The surface that the binder covered on this SMI1/KNR4 family (SUKH-1) protein from Pedobacter ran from an acidic helix, across loops rich in hydrophobic side chains, to an aromatic patch near the C-terminus. The starting design was a 63-residue minibinder that laid two helices along it.

Target sequence: MNKFKQLFENKKGIIKKLGIIFNKPCSEQDITDLQSKLSCPLPSDLIEFYTFCDGIETEDFMFRIVQISEVIDYLNELKSNMLHFAEYMIYSDQWLIQLNEGGSYEILNNDHETKEMTVQSNSIFEFLEIYLTGGLFSKLNNNNNNNSFWDRLNKNLG

Starting binder sequence: SSKERRIERVIERSKKIAEALSEARERIYAHAGGDPELLADNNELMRLNRERAKKRIKEIEEE

Backbone model:
């Protein structure tokens, strides 16, 4: 079974709370197109993620994991083997994947205010576990674990 | 061009965020009595959306 399908299968309450919308699985052609533009092989777990879904949207449009077609469009503004993977509000936070020659990778947070990059995680599975617990936003200017405006609005309206 | 496509995406995403925040503002007035804390947060998100869109467009233009 796809490990990302399994991860989200047990998280339906959190998915609804965060307003997560899964895009349809990525086509094999899109994966092949991305690979053709990279000198490092795509990690198998990254491919497994995109065969589960071609990124994530949210109902409030605040957080997203970028579709492969858009990842391809942004390659030329980044260093070799670096991918624009996710963002919170138009690049308020940006998450990048840095692919390494040995087949490993890092997910970096790029703080557009300080231009400082820090390692967020070493796998998409770990990145998603952090996201689902509210941990992506607690380390930077977003230090409230459950501070979605939408969540607070919906609680007040019942 | 690539620059134009990326700028168009920023504009489109900023519009969607602004529309969602505007709808939320209507709900605050209609169903939460104009709660000042929710309105203040809504205003701040509107401001942040405009600032981030403007800054991102400028970054793309200056590449």
């Amino acid at each position: 079974m796809n490990k990302f399908k399994q991860l989200f299968e047990n998280k339906k309450g959190i998915i609804k709370k965060l307003g997560i919308i899964f895009n349809k699985p990525c086509s094999e052609q899109d994966i092949t197109d991305l690979q053709s533009k990279l000198s490092c092989p795509l990690p198998s777990d990254l491919i497994e993620f995109y065969t589960f879904c071609d990124g994530i949207e949210t109902e409030d449009f605040m957080f997203r994991i970028v579709q492969i077609s858009e990842v391809i469009d942004y390659l030329n503004e980044l260093k070799s083997n670096m991918l624009h993977f996710a963002e919170y509000m138009i690049y308020s936070d940006q998450w990048l994947i840095q692919l390494n020659e040995g087949g490993s990778y890092e997910i970096l947070n790029n703080d557009h205010e300080t231009k400082e990059m820090t390692v967020q995680s070493n796998s998409i599975f770990e990145f998603l576990e952090i996201y689902l617990t509210g941990g992506l936003f607690s380390k930077l200017n977003n230090n409230n674990n459950n501070n979605s405006f939408w969540d607070r609005l919906n609680k007040n309206l019942g | 061009s690539s620059k134009e496509r990326r700028i168009e995406r920023v504009i489109e995403r900023s519009k969607k965020i602004a529309e969602a925040l505007s709808e939320a503002r209507e709900r605050i007035y209609a169903h939460a009595g104009g709660d000042p804390e929710l309105l203040a947060d809504n205003n701040e998100l509107m401001r942040l959306n405009r600032e981030r869109a403007k800054k991102r467009i400028k970054e793309i233009e200056e590449e």

Every structure and outcome described here was computed, and none was measured in the lab.

The variant R6K, near the start of the binder's first helix, ranked higher than the starting design. The arginine had rested on the target's Y74 and formed a salt bridge with E77. Lysine kept both, and added packing against D73 and a hydrogen bond to N76, although the binder's R52 lost its salt bridge to the target's E113. The shorter, slimmer cation seemed to fit this acidic helix better, and the variant became the current lead.

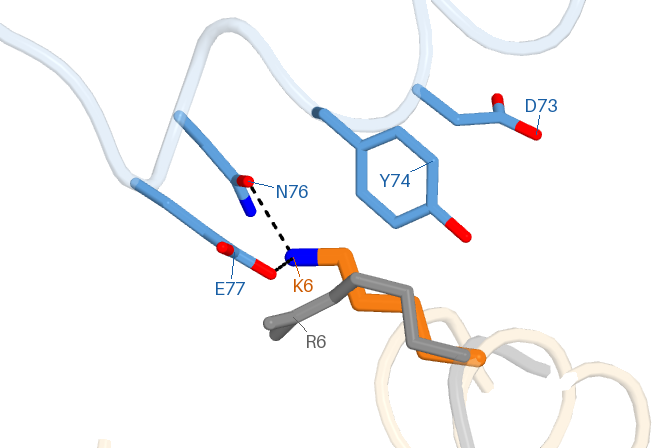
R6K beside the target's D73, Y74, N76 and E77, with the old side chain in gray, the new one in orange and target residues in blue. The close-ups each come from a single predicted structure, whose polar contacts are dashed; the text counts only contacts that most of the models share.

A20L, midway along the first helix, was predicted to diminish binding sharply. Alanine had touched only the target's D60, whereas leucine also reached F61 and W150. Meanwhile the binder's R52 lost its hydrogen bond to the backbone of the target's Y91. Despite the new hydrophobic contacts, the bulkier side chain may have nudged the binder out of position.

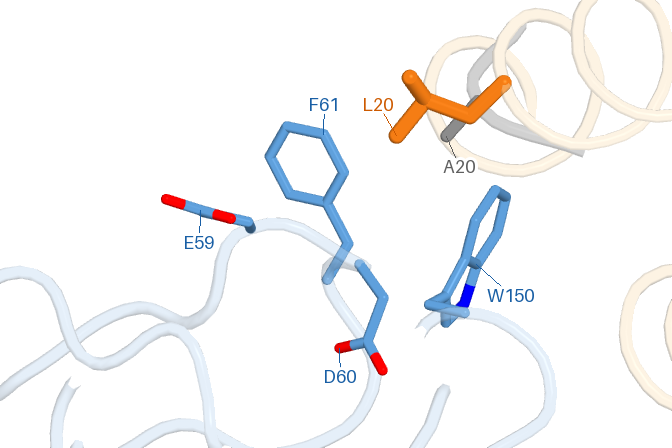
A20L near the target's E59, D60, F61 and W150.

With V10A/K16S/R27F/K55Q, predicted binding was essentially unchanged. In the first helix, A10 only grazed the target's I90, on which valine had packed, while S16 still lay against F61. F27 gave up a hydrogen bond to the target's N154, but kept L153 and L157 and added N156. In the second helix, Q55 lost lysine's hydrogen bond to the target's H112, along with an unfavorable approach to K115. Gains and losses may have cancelled, and the current lead stayed.

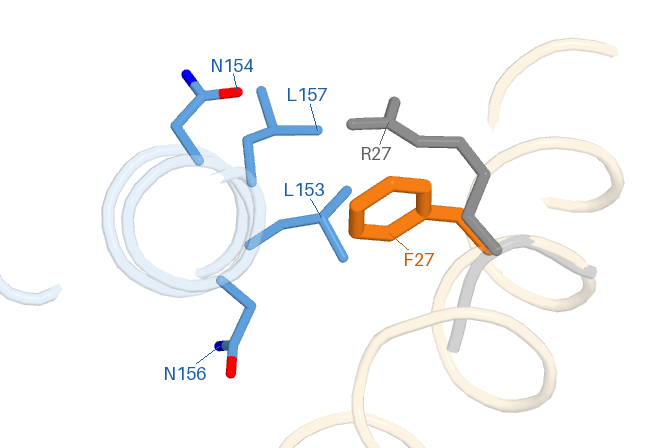
R27F among the target's L153, N154, N156 and L157.

K6L/R9M/A20K/R27Q, all in the first helix, ranked far lower. L6 and M9 still packed on the target's acidic helix, but could not make the old salt bridges to E70, D73 and E77 or the hydrogen bond to N76. K20 put a long side chain against the target's D60 and F61, and Q27 retained only L157. The binder's R13 and R56 lost salt bridges too. Removing positive charge opposite the acidic helix was a plausible cause, though no single mutation could be blamed.

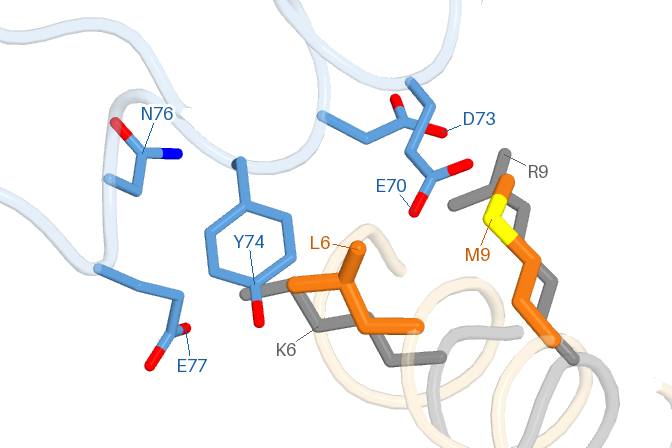
K6L and R9M facing the target's E70, D73, Y74, N76 and E77.

R5I/R52Q/A53T/R56N was much less likely to bind, by the model, which could not place it with confidence. The binder's R5 had paired with the target's D73, while A53 had only brushed I90. From the second helix, R52 had hydrogen-bonded to H112 and to the backbone of I90 and Y91, and R56 had linked E77 with Y91. Shorter, neutral side chains probably could not rebuild that network.

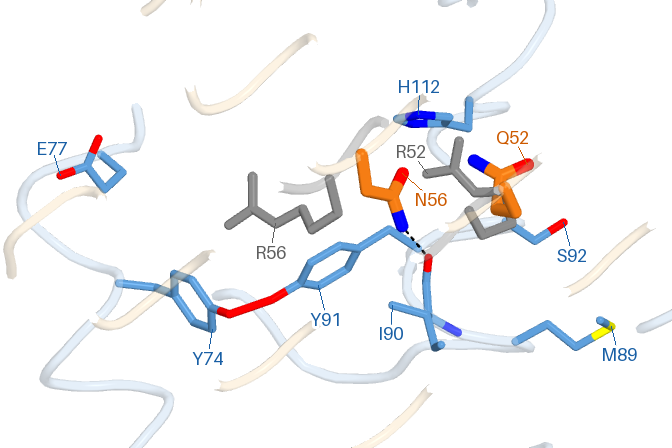
R52Q and R56N near the target's E77, I90, Y91, S92 and H112.

Predicted binding was greatly reduced for R5M/R13A/E59D/E63D, which had no reliable pose. The binder's E59 had hardly met the target's H112, and its terminal E63 had sat by the like-charged E77. The more obvious losses were in the first helix: R5's salt bridge to the target's D73, and R13's salt bridge to E87 and hydrogen bonds to the backbone of F61, M62 and M89. An alanine side chain can supply none of R13's bonds, but that mutation was never tested alone.

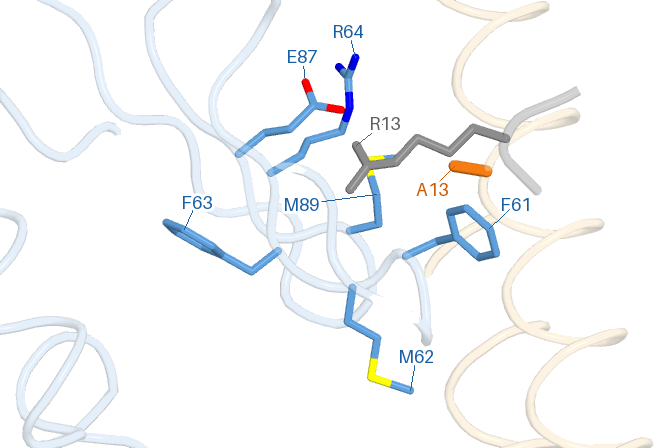
R13A beside the target's F61, M62, R64, E87 and M89.

K6Y/A20V/L21E/A24M was expected to be a far weaker binder, and its position on the target was uncertain. Tyrosine removed the charge that had paired with the target's E77, and valine added bulk beside D60. The binder's L21 had rested on the target's W150, and A24 on both F149 and W150. A carboxylate and a larger side chain may have suited that aromatic patch poorly.

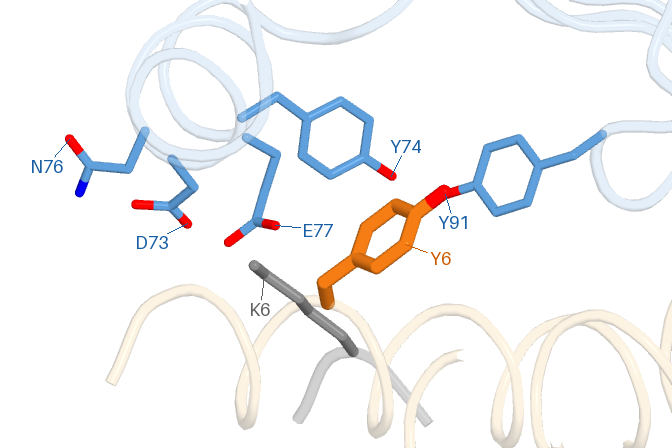
K6Y near the target's D73, Y74, N76, E77 and Y91.

K16L ranked about level with the current lead and was not kept. Leucine packed on the target's F61 as lysine had, and the binder's E59 gained a hydrogen bond to the target's H112. Since serine had also maintained the F61 contact, this first-helix position seemed not to need a charge.

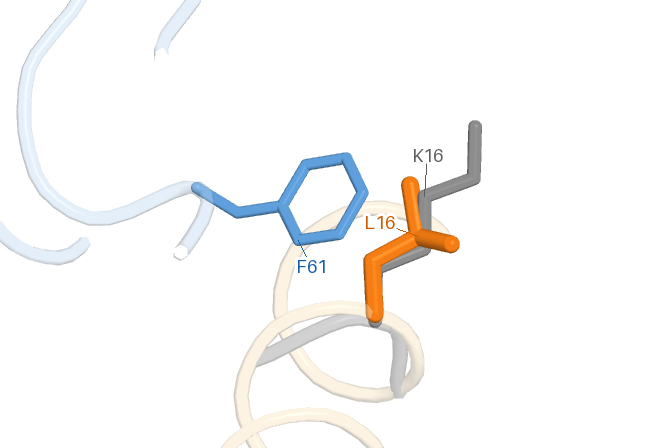
K16L against the target's F61.

D41W, in the second helix, left predicted binding much as it was and was not carried forward. Aspartate had packed on the target's F149 and formed a salt bridge with R152. Tryptophan lay against both and added S148, while the binder's E37 took over the salt bridge, which may have offset the lost charge.

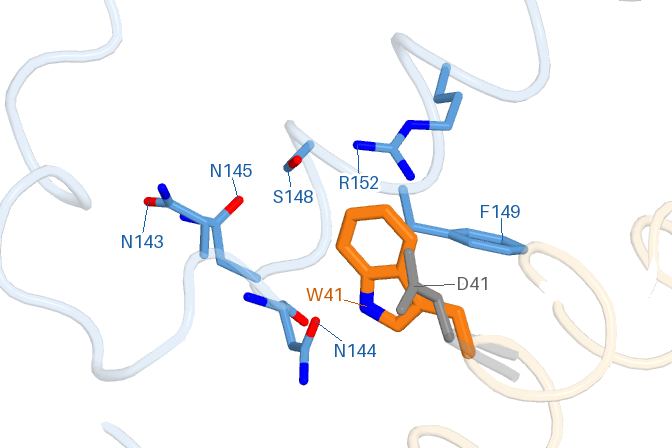
W41 of the D41W variant beside the target's S148, F149 and R152.

V10F ranked well below the current lead, a large drop. Valine had packed from the first helix onto the target's I90, but phenylalanine found no stable partner. The binder also lost K6's hydrogen bond to the target's N76, R9's salt bridge to E70 and R52's bond to the I90 backbone. With alanine tolerated here in an earlier combination, the ring was probably too big for the space.

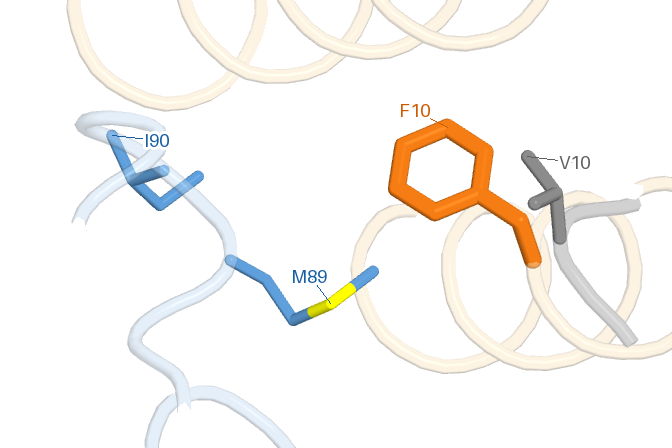
V10F next to the target's M89 and I90.

R9Q/I17V/E37K/R52E was predicted to diminish binding severely, and no dependable complex emerged. The binder's R9 had paired with the target's E70 and D73, and I17 had nestled among F61, M62, M89 and I90, which valine would fill less fully. E37K put a positive charge near the target's R152, and R52E replaced a donor to backbone carbonyls with an acceptor. Any of these could have contributed.

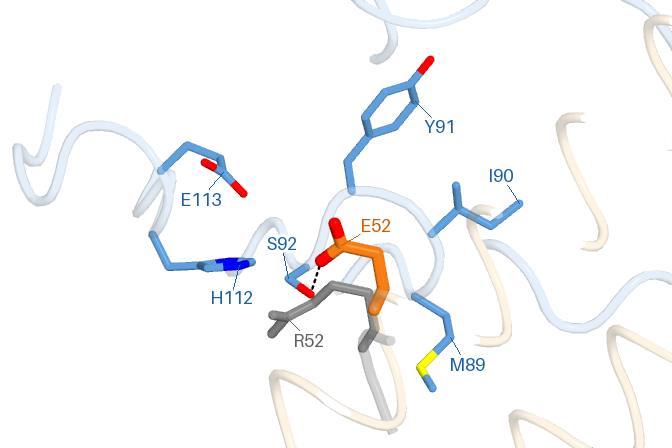
R52E near the target's I90, Y91, S92, H112 and E113.

A20S improved predicted binding and became the current lead. Serine kept alanine's packing on the target's D60 and added a hydrogen bond to its backbone. Leucine, lysine and valine had all appeared here in much lower-ranked variants, the latter two alongside other mutations, so the site apparently favored a small side chain, ideally with a hydroxyl.

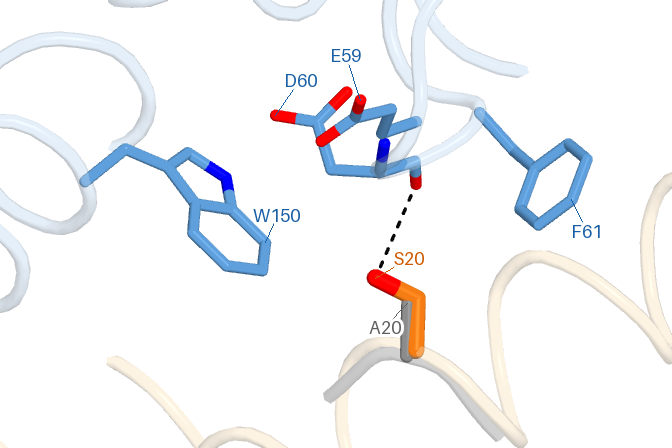
A20S near the target's E59, D60, F61 and W150.

A32L, in the loop between the binder's helices, made no clear difference to the ranking and was dropped. Leucine extended alanine's contact with the target's N156 to L157. The binder's I28 picked up the target's L153, but R27 lost both that contact and its hydrogen bond to N154, which looked like an even trade.

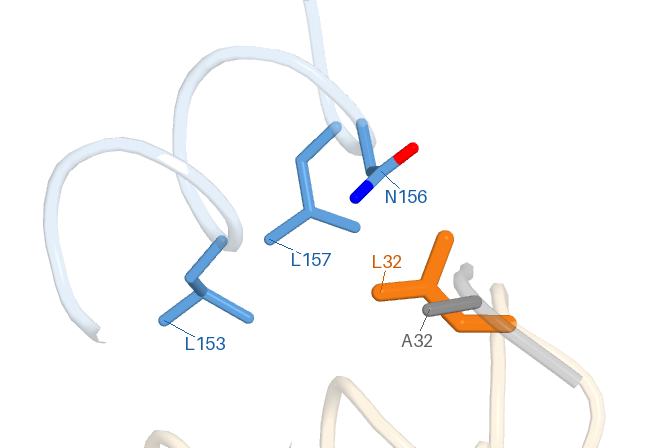
A32L beside the target's L153, N156 and L157.

R5P/S14P/L21M/A32F ranked far lower, with no trustworthy pose. The binder's R5 had supplied a salt bridge to the target's D73, S14 had skimmed I90, L21 had packed on W150 and A32 on N156. Proline lacks the backbone NH that helical hydrogen bonding uses, so two of them may well have distorted the first helix, whatever the other mutations did.

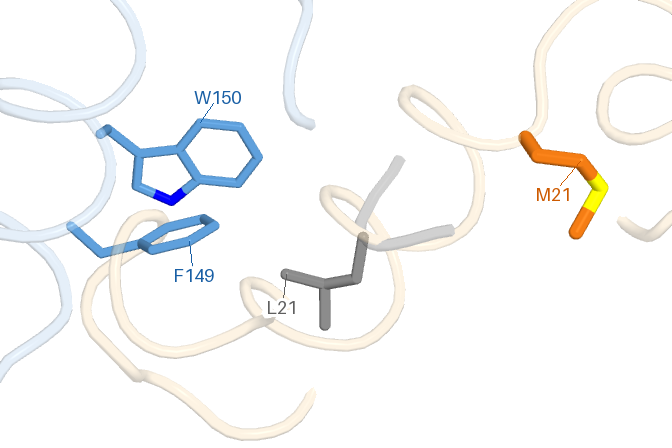
L21M near the target's F149 and W150, with the variant laid onto the earlier design's pose.

L45M, in the second helix, was about as likely to bind as the current lead, by the model, and was set aside. Leucine had packed on the target's N146 and F149, whereas methionine kept F149 and exchanged N146 for M62 and W150. Either hydrophobic side chain seemed adequate.

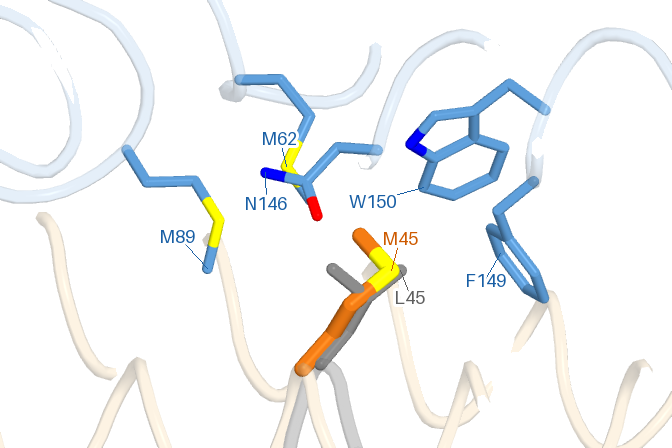
L45M among the target's M62, M89, N146, F149 and W150.

I17M/E19Q/N42Q/E63Q was expected to be a stronger binder and became the current lead. M17 kept isoleucine's contacts with the target's F61, M89 and I90 and regained M62. At the binder's C-terminus, Q63 replaced a like-charge approach to the target's E77 with a hydrogen bond. Position 19 made no lasting contact before or after, and Q42 lost asparagine's packing on the target's F149. Elsewhere, the binder's E37 gained a salt bridge to the target's R152, while R9 lost its bridge to E70 and V10 its contact with I90. Better hydrophobic packing and relief of repulsion were plausible reasons for the gain, but neither was isolated.

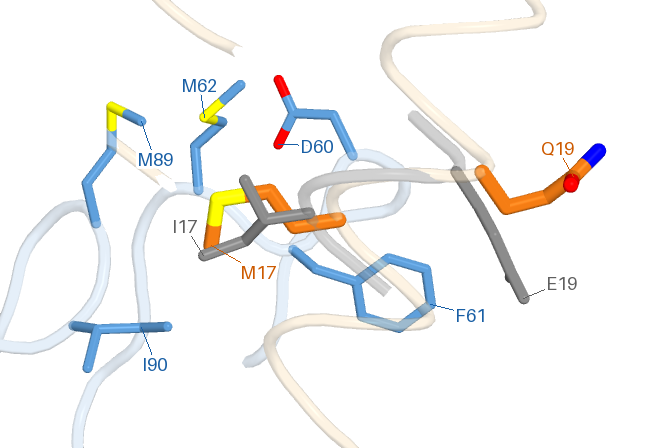
I17M and E19Q near the target's D60, F61, M62, M89 and I90.

The best design overall was therefore R6K/I17M/E19Q/A20S/N42Q/E63Q, which ranked far higher than the start and had a confidently predicted interface.

Final binder sequence: SSKERKIERVIERSKKMAQSLSEARERIYAHAGGDPELLADQNELMRLNRERAKKRIKEIEEQ

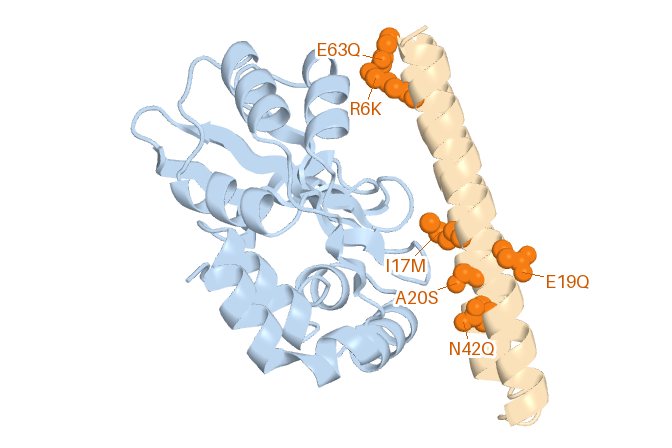
The whole final complex, with the target in pale blue, the binder in pale orange and side chains that differ from the start as orange spheres.

The predictions favored positive charge at binder positions 5, 6 and 9, facing the target's acidic helix, with lysine preferred over arginine at 6 and a neutral amide nearby at 63. They favored keeping arginines at 13, 52 and 56 to bond to the target's loops and carboxylates, although these were only ever changed in combinations. Hydrophobic side chains at binder positions 17, 21 and 45 covered the target's F61, M62, M89, I90 and F149, and an acid at 37 or 41 paired with R152. Serine was favored at binder position 20, though its hydrogen bond did not persist in the final model, while 16, 32 and 41 tolerated change. The things to avoid, by these predictions, were bulk at binder positions 10 and 20 and, less certainly, prolines in the first helix and loss of the basic side chains that anchored both helices.